The target was the cellobiose-specific IIA component of a Halanaerobium PTS system.

Target sequence: MMELQNALIEIISISGEVKKKFLKAVKYAKNNEFEQAEEIFNEAEDQLIKAHLKQTELIKQEANGDKIEGSLMLTHAQDHLMTAILLKDMAQEFIDLYDRFESE

Starting antibody Fv, each chain numbered sequentially: VH: EVQLVESGGGLVQPGGSLRLSCAASGFTFSKHWMNWVRQAPGKGLEWVSWIKPRSDDSYYADSVKGRFTISRDNAKNSLSLQMNSLRDEDTAVYYCARLSFSYDELGPDVWGQGTTVTVSS VL: DIQMTQSPSSVSASVGDRVTITCRASQGKDVVDAWYQQKPGKAPKFLIYAYPGPQSGVPSRFSGSGSGTDFTLTISSLQPEDFATYYCLQSNLYLITFGGGTKVEIK

The two are predicted to dock like this:
């Protein structure tokens, strides 16, 4: 359906944008710009929540018997979302690491 | 062995103030959104506030907005709730709760045992 | 604000009975719906998300379902450890609302 494909494209698009922002946050932290790192990280996290909620809607649709087609596109969207979530966690670790270097 | 331990509850008069604390251990505190949830005696659960992992960005239930302030100290693994202008209806057990934001999980996943606040003349 | 109506407020049941608890929310899109269990004198505990199918770490007698603004928790065969108060939750992580609770008691 057009609505399903639009939702998957949205998940992919948001996931791509947040990955860029998480990497930029790490770059800011590398350059000791921790306020900018925190600001862009928070923006990315807000967007990631929106993508996560869109995935939850798809799970509800499938669980309620609405067949979801386009399995390669669905798999691709889920891969993008999962890698964005992982990058969020890794970006936090790198920011913490750079922050420790500044304190020392 | 994820743990959340609340403290700072007690008896306070209406209009008074109290500060609750929550000590976190067994996980990376600075990665998680943290919450306060309360339960009045014999009543259900009421969400109070959340705070983001690495900022002062926070949000409050309408019933406490302007009176309560949530804060965190990531260096000390500590969450706080400053409660001002307390009212009788604020009497409750206050729970510290961690939000899960990971694969297939989105919501409060770890709770403390609570600290009791009693607002009474 | 999310508004929640949970029913019933209590149910008396025997071991082995089927119990169904329902929540109706004012919003049905872009939210997470879930169920929490609380035993007397204990903190609440996450139980299950409100969608059908197996969920990791959740006993198979518990099942969730949901469509739009309505979602349910079903206990297919009540066990002695299931006597507790159950709360529904709806969240978009900015607004978090619990239902009023359903106390499941031994008949």
């Amino acid at each position: 359906m057009m609505e399903l494909q639009n939702a998957l494209i949205e998940i992919i698009s948001i996931s791509g944008e947040v990955k860029k922002k998480f990497l930029k946050a790490v770059k800011y932290a590398k350059n000791n710009e921790f306020e900018q790192a925190e600001e862009i990280f928070n923006e990315a996290e807000d967007q990631l929540i929106k993508a996560h909620l869109k995935q939850t809607e798809l799970i509800k649709q499938e669980a309620n018997g609405d067949k979801i087609e386009g399995s390669l596109m669905l798999t691709h969207a889920q891969d993008h979302l999962m890698t964005a979530i992982l990058l969020k966690d890794m970006a936090q670790e790198f920011i913490d690491l750079y922050d420790r270097f500044e304190s020392e | 062995e994820v743990q959340l331990v609340e403290s700072g509850g007690g008896l306070v008069q209406p209009g008074g103030s109290l500060r609750l604390s929550c000590a976190a251990s067994g996980f990376t505190f600075s990665k998680h959104w943290m919450n306060w949830v309360r339960q009045a005696p014999g009543k259900g659960l009421e969400w109070v506030s959340w705070i983001k992992p690495r900022s002062d960005d926070s949000y409050y239930a309408d019933s406490v907005k302007g009176r309560f302030t949530i804060s965190r100290d990531n260096a000390k693994n500590s969450l706080s709730l400053q409660m001002n202008s307390l009212r009788d209806e604020d009497t409750a057990v206050y729970y510290c709760a961690r939000l899960s934001f990971s694969y297939d999980e989105l919501g409060p996943d770890v709770w403390g045992q609570g600290t009791t606040v009693t607002v009474s003349s | 604000d999310i508004q929640m109506t949970q029913s019933p407020s209590s149910v008396s049941a025997s071991v082995g009975d089927r119990v169904t608890i329902t929540c109706r929310a004012s919003q049905g899109k872009d939210v997470v719906d879930a169920w929490y269990q609380q035993k007397p004198g204990k903190a609440p505990k996450f139980l299950i998300y409100a969608y059908p199918g197996p969920q990791s770490g959740v006993p198979s007698r518990f099942s969730g379902s949901g469509s739009g603004t309505d979602f349910t928790l079903t206990i297919s065969s009540l066990q002695p450890e299931d006597f507790a108060t159950y709360y529904c939750l709806q969240s978009n992580l900015y607004l978090i609302t619990f239902g009023g609770g359903t106390k499941v008691e031994i008949k």

Structures were predicted and each edit's effect was inferred from a computed score; nothing was measured.

The first variant combined heavy-chain S30K and Y103W. S30, in CDR-H1, had grazed target Q92 and D96, while Y103, in CDR-H3, had rested on target M82. Computed binding hardly moved, and the starting design remained the parent, the design on which the next edits were made. K30 formed a salt bridge with target D96, and W103 lay against target Q55 and M82 with a backbone hydrogen bond to H52, but these additions brought no net gain.

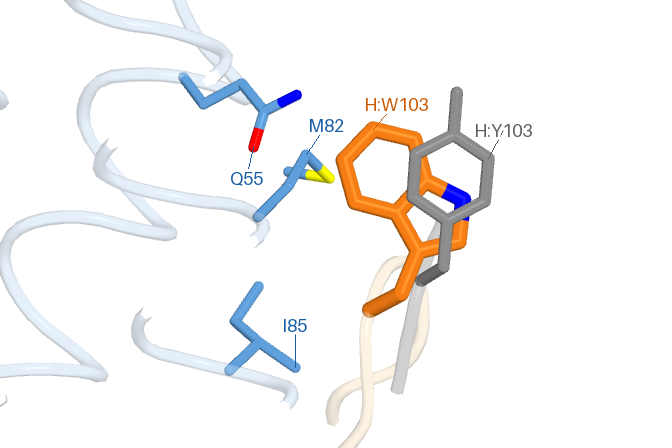
Heavy-chain Y103W, with the old side chain in gray, the new one in orange, and target Q55, M82 and I85 in blue. Only one of the repeated predictions is pictured each time, with dashes for its possible hydrogen bonds; the description keeps to bonds found in a majority of the models.

Heavy-chain S102Q lengthened a CDR-H3 residue that had only brushed target H52 and I85. The variant scored about level with the parent and was set aside. Q102 made a backbone hydrogen bond to target H52, while heavy-chain F101 lost contact with target L48, possibly an even trade.

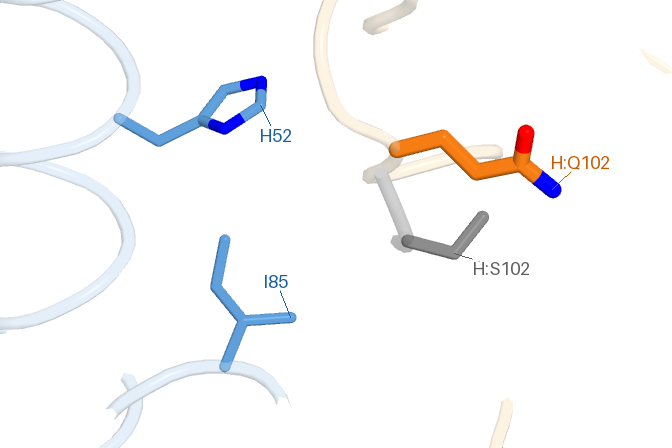
Heavy-chain S102Q beside target H52 and I85.

Light-chain D30Y replaced a CDR-L1 aspartate that had a salt bridge with target K54 and a backbone hydrogen bond to target E57, whose like charge lay close by. The edit was predicted to diminish binding and was dropped. The antibody could no longer be placed reliably on the target. Losing the charge pair, or accommodating a bulky ring, may have outweighed any relief from repulsion.

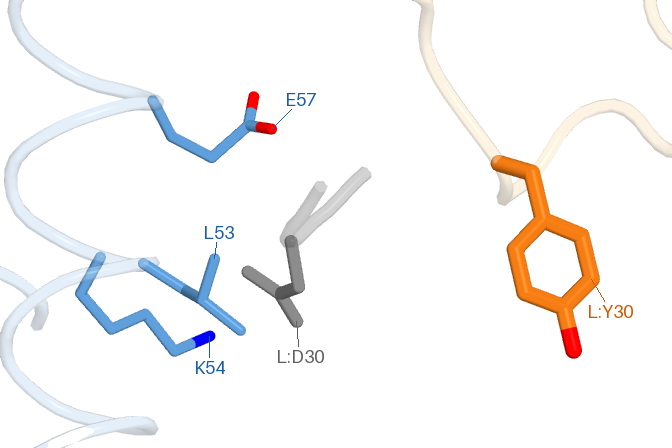
Light-chain D30Y, laid onto the parent's pose, with target L53, K54 and E57.

Heavy-chain S30G was paired with light-chain G53P, in CDR-L2. The serine had lain just within reach of target Q92 and D96, and the glycine had made no lasting contact. Computed binding went up, and this variant became the parent. Neither new residue engaged the target, although heavy-chain R54 now leaned on target Q92. Glycine frees a backbone and proline restrains it, so altered loop shape was a plausible cause, but neither edit could be credited alone.

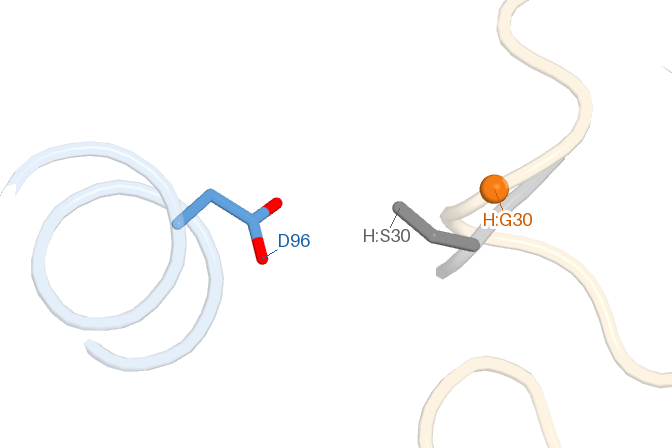
Heavy-chain S30G near target D96.

Light-chain D30I put a branched hydrocarbon in place of the aspartate that lay against target K54, paired with its charge and shared a backbone hydrogen bond with target E57. This variant was far inferior by the score and was discarded. No dependable binding arrangement emerged. As with tyrosine, a larger, uncharged side chain seemed ill suited to this charged patch.

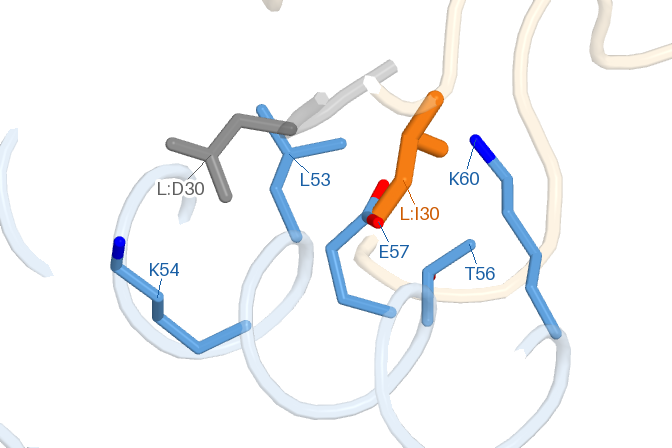
Light-chain D30I, superimposed on the parent's pose, with target L53, K54, T56, E57 and K60.

In CDR-H2, heavy-chain K52R exchanged one positive residue for another at a salt bridge with target D46. The edit was predicted to boost binding and was carried forward. R52 bridged both target E45 and D46 and lay against N42. Arginine's broad guanidinium group probably served two adjacent carboxylates better than lysine's single amine could.

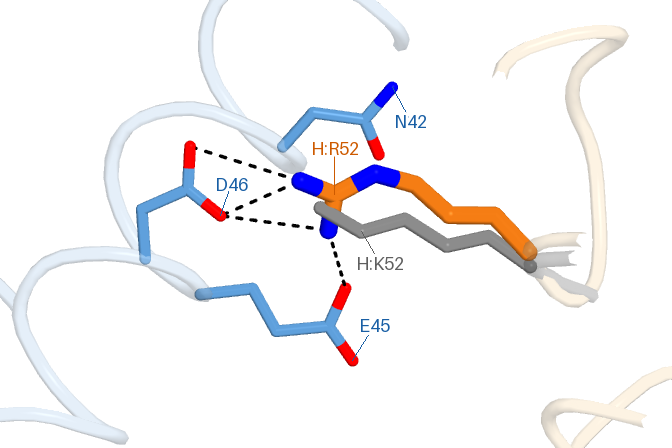
Heavy-chain K52R with target N42, E45 and D46.

Heavy-chain R52S and R54N made two CDR-H2 positions neutral. R52 had engaged target N42, E45 and D46, and R54 had paired with target D96. Computed binding fell steeply, so the parent kept both arginines. The modelled complex was too uncertain for contacts to be read. Removing two positive charges opposite an acidic surface was the likely cause, though their shares could not be separated.

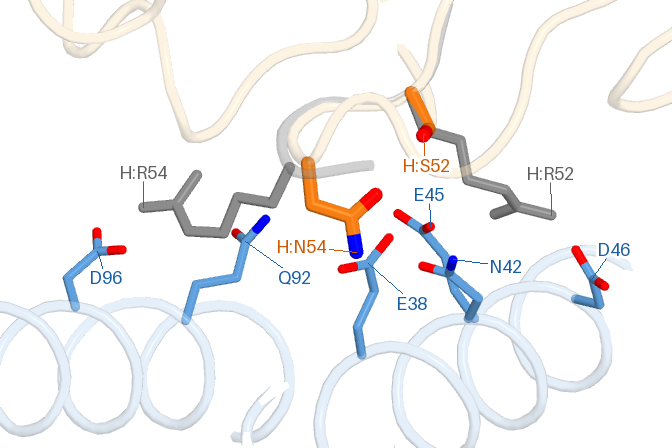
Heavy-chain R52S and R54N, laid onto the parent's pose, with target E38, N42, E45, D46, Q92 and D96.

Heavy-chain F29L trimmed a CDR-H1 residue that had no persistent contact with the target. The variant was superior by the score and became the parent. L29 also stayed off the interface, but contacts shifted nearby. Heavy-chain K31 took over the salt bridge to target D96 from heavy-chain R54. Heavy-chain R52 and P53 gained hydrogen bonds to target N42, while heavy-chain S55 released target E38 and N42. The smaller side chain may have let the two loops settle differently.

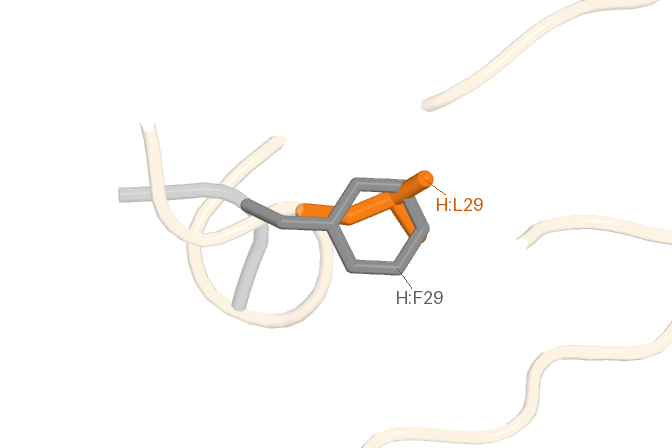
Heavy-chain F29L, with the old binder laid onto the new pose and no target residue close enough to draw.

Heavy-chain F101S removed a CDR-H3 ring that had nestled among target E45, L48, I49, H52 and K88. Predicted binding was essentially unchanged, and the parent was retained. Serine made no stable contact; heavy-chain K31 lost target Q92 and D96, and heavy-chain W33 lost its hydrogen bond to target E45. However, heavy-chain R54 picked up target Q92 and D96, and heavy-chain S55 bonded to target E38. These gains may have compensated, or the ring contributed less than its contacts suggested.

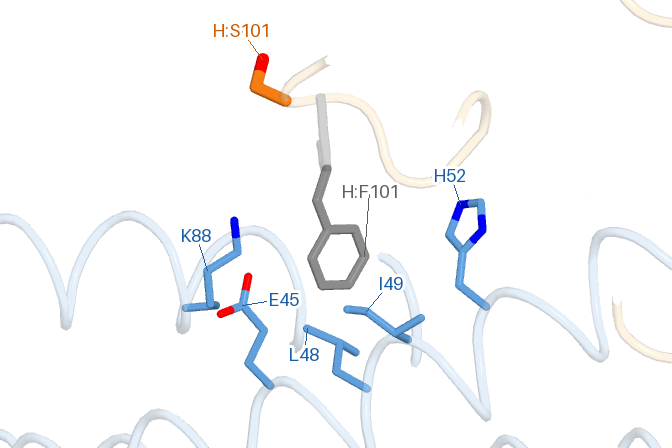
Heavy-chain F101S among target E45, L48, I49, H52 and K88.

Heavy-chain R52N replaced the arginine that bridged target E45 and D46 and hydrogen-bonded to the backbone of target N42. The edit was predicted to diminish binding greatly and was rejected. No trustworthy placement of the antibody remained. Asparagine is polar but short and neutral, and with R54 still present, this single edit suggested that position 52 itself needed reach and positive charge.

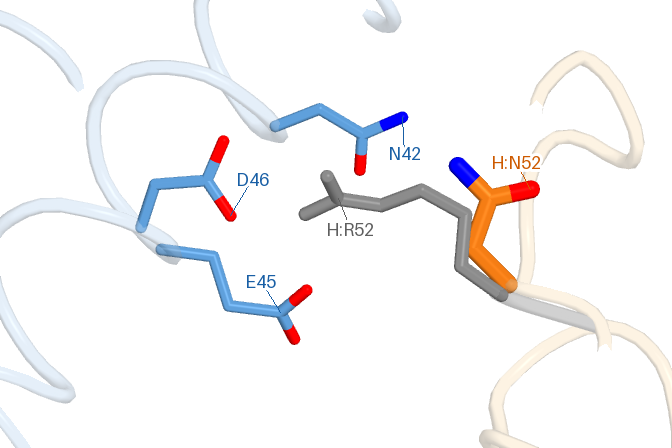
Heavy-chain R52N, overlaid on the parent's pose, with target N42, E45 and D46.

Light-chain N92L altered a CDR-L3 residue in glancing contact with target I49 and L53. Computed binding went down sharply, and asparagine stayed. Leucine found no steady hold on those hydrophobic residues, and heavy-chain W33 lost its hydrogen bond to target E45. These small changes did not explain so large a drop; the asparagine may have supported its own loop.

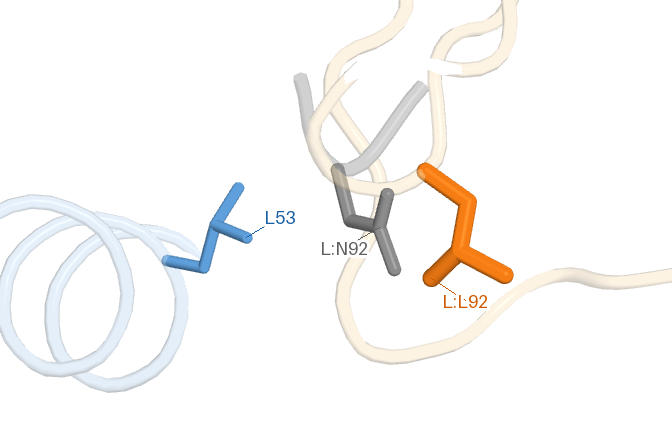
Light-chain N92L near target L53.

Heavy-chain L99R and P108L changed opposite ends of CDR-H3, where neither residue had consistently touched the target. By the score the variant was inferior, and it went no further. The new residues also lacked steady contacts. Light-chain L93 came to rest on target D46, but hydrogen bonds from heavy-chain R52, heavy-chain S102 and light-chain Y94 to target N42, H52 and D46, respectively, disappeared. One or both edits probably disturbed the base of the loop.

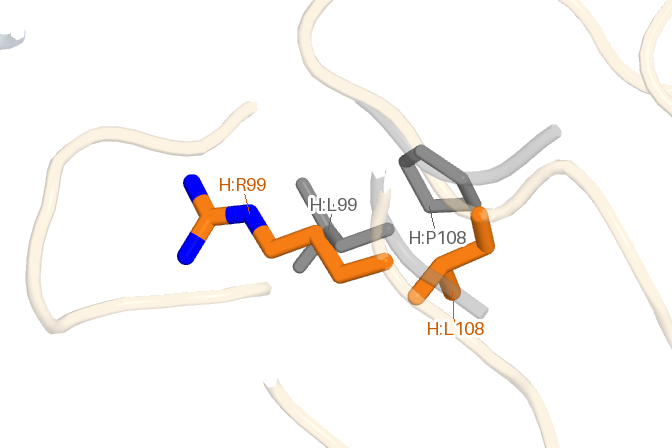
Heavy-chain L99R and P108L, with no target residue near enough to show.

Heavy-chain F101L came together with light-chain D30S. The phenylalanine had contacted target E45, L48, I49, H52 and K88, and the aspartate target K54 and E57. Computed binding went down, and neither edit was kept. L101 retained only target I49, and S30 merely skimmed target L53. Light-chain G28 gained a backbone hydrogen bond to target K60, while heavy-chain R52 lost its bond to target N42. The earlier single edits made the aspartate's removal the likelier cause, though this pair could not establish it.

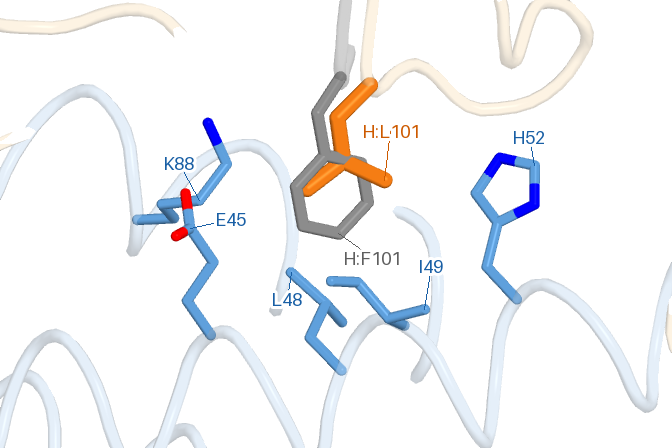
Heavy-chain F101L with target E45, L48, I49, H52 and K88.

Heavy-chain S102D and Y103R introduced adjacent charges into CDR-H3. In the parent, S102 had a backbone hydrogen bond to target H52, and Y103 lay on target I85. The pair was predicted to diminish binding and was left behind. R103 took up a backbone bond to target H52, but D102 made no regular contact and the packing on target I85 vanished. Charged groups perhaps fitted poorly on this partly hydrophobic surface.

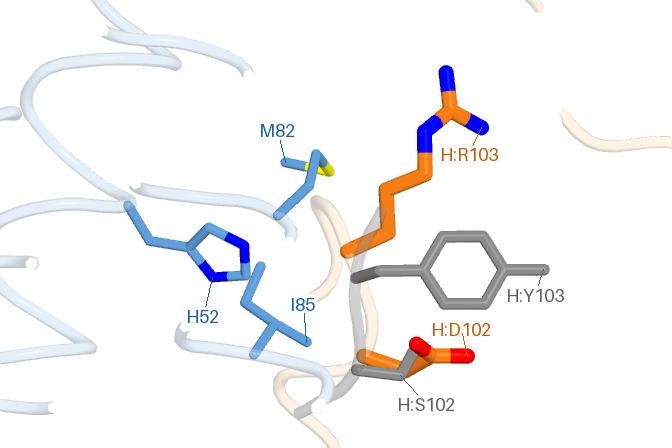
Heavy-chain S102D and Y103R beside target H52, M82 and I85.

Heavy-chain K31H changed the CDR-H1 lysine that rested on target Q92 and paired with target D96. The variant proved superior by the score and was adopted. H31 lay against both residues, with a hydrogen bond to D96 and a backbone hydrogen bond to Q92. Heavy-chain W33, P53 and R54 gained packing on target I49, E45 and Q92, respectively, though R54 gave up polar links to target N42 and E45. A compact ring able to both pack and hydrogen-bond apparently suited this site better than a flexible lysine.

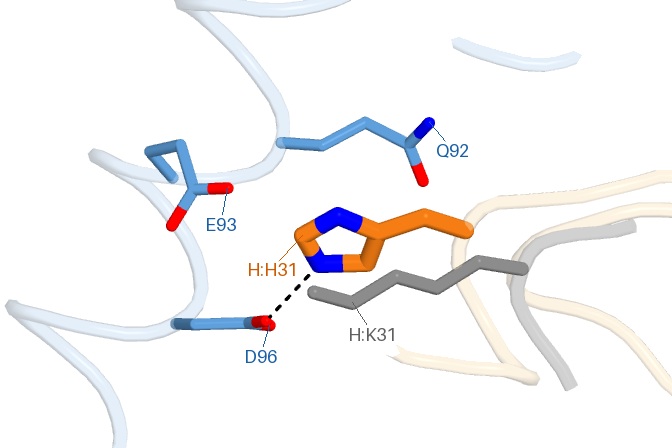
Heavy-chain K31H with target Q92, E93 and D96.

That variant was the best overall, far superior to the start by the score. It carried heavy-chain F29L, S30G, K31H and K52R, and light-chain G53P.

Final sequence: VH: EVQLVESGGGLVQPGGSLRLSCAASGFTLGHHWMNWVRQAPGKGLEWVSWIRPRSDDSYYADSVKGRFTISRDNAKNSLSLQMNSLRDEDTAVYYCARLSFSYDELGPDVWGQGTTVTVSS VL: DIQMTQSPSSVSASVGDRVTITCRASQGKDVVDAWYQQKPGKAPKFLIYAYPPPQSGVPSRFSGSGSGTDFTLTISSLQPEDFATYYCLQSNLYLITFGGGTKVEIK

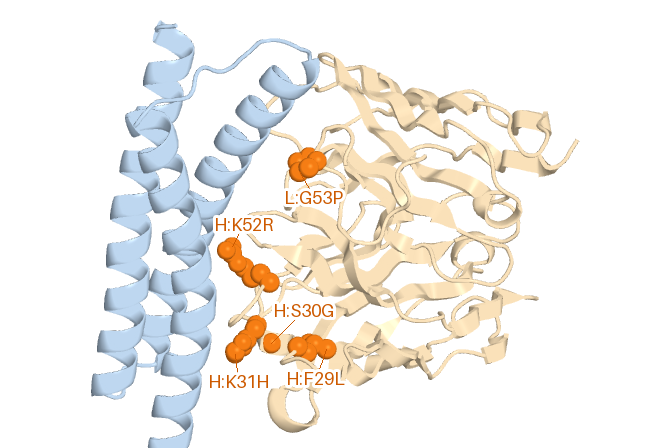
The whole final complex, with the target in pale blue, the binder in pale orange and side chains that differ from the start as orange spheres.

The predictions favored a binder that answered the charges on the target's helices. Heavy-chain position 52 needed a long positive side chain, preferably arginine, opposite target E45 and D46. Target Q92 and D96 were well served by histidine at heavy-chain 31, alongside heavy-chain R54. Light-chain 30 fared best as aspartate, although its salt bridge to target K54 was absent from the final model. Behind the interface, the predictions preferred leucine at heavy-chain 29 and, as a pair, heavy-chain G30 with light-chain P53. Aromatic residues at heavy-chain 101 and 103 covered the surface around target I49 and M82, yet serine was tolerated at 101. The changes to avoid were short neutral residues at heavy-chain 52, bulky uncharged ones at light-chain 30, leucine in place of light-chain N92, and the paired edits that brought charge into the tip or base of CDR-H3.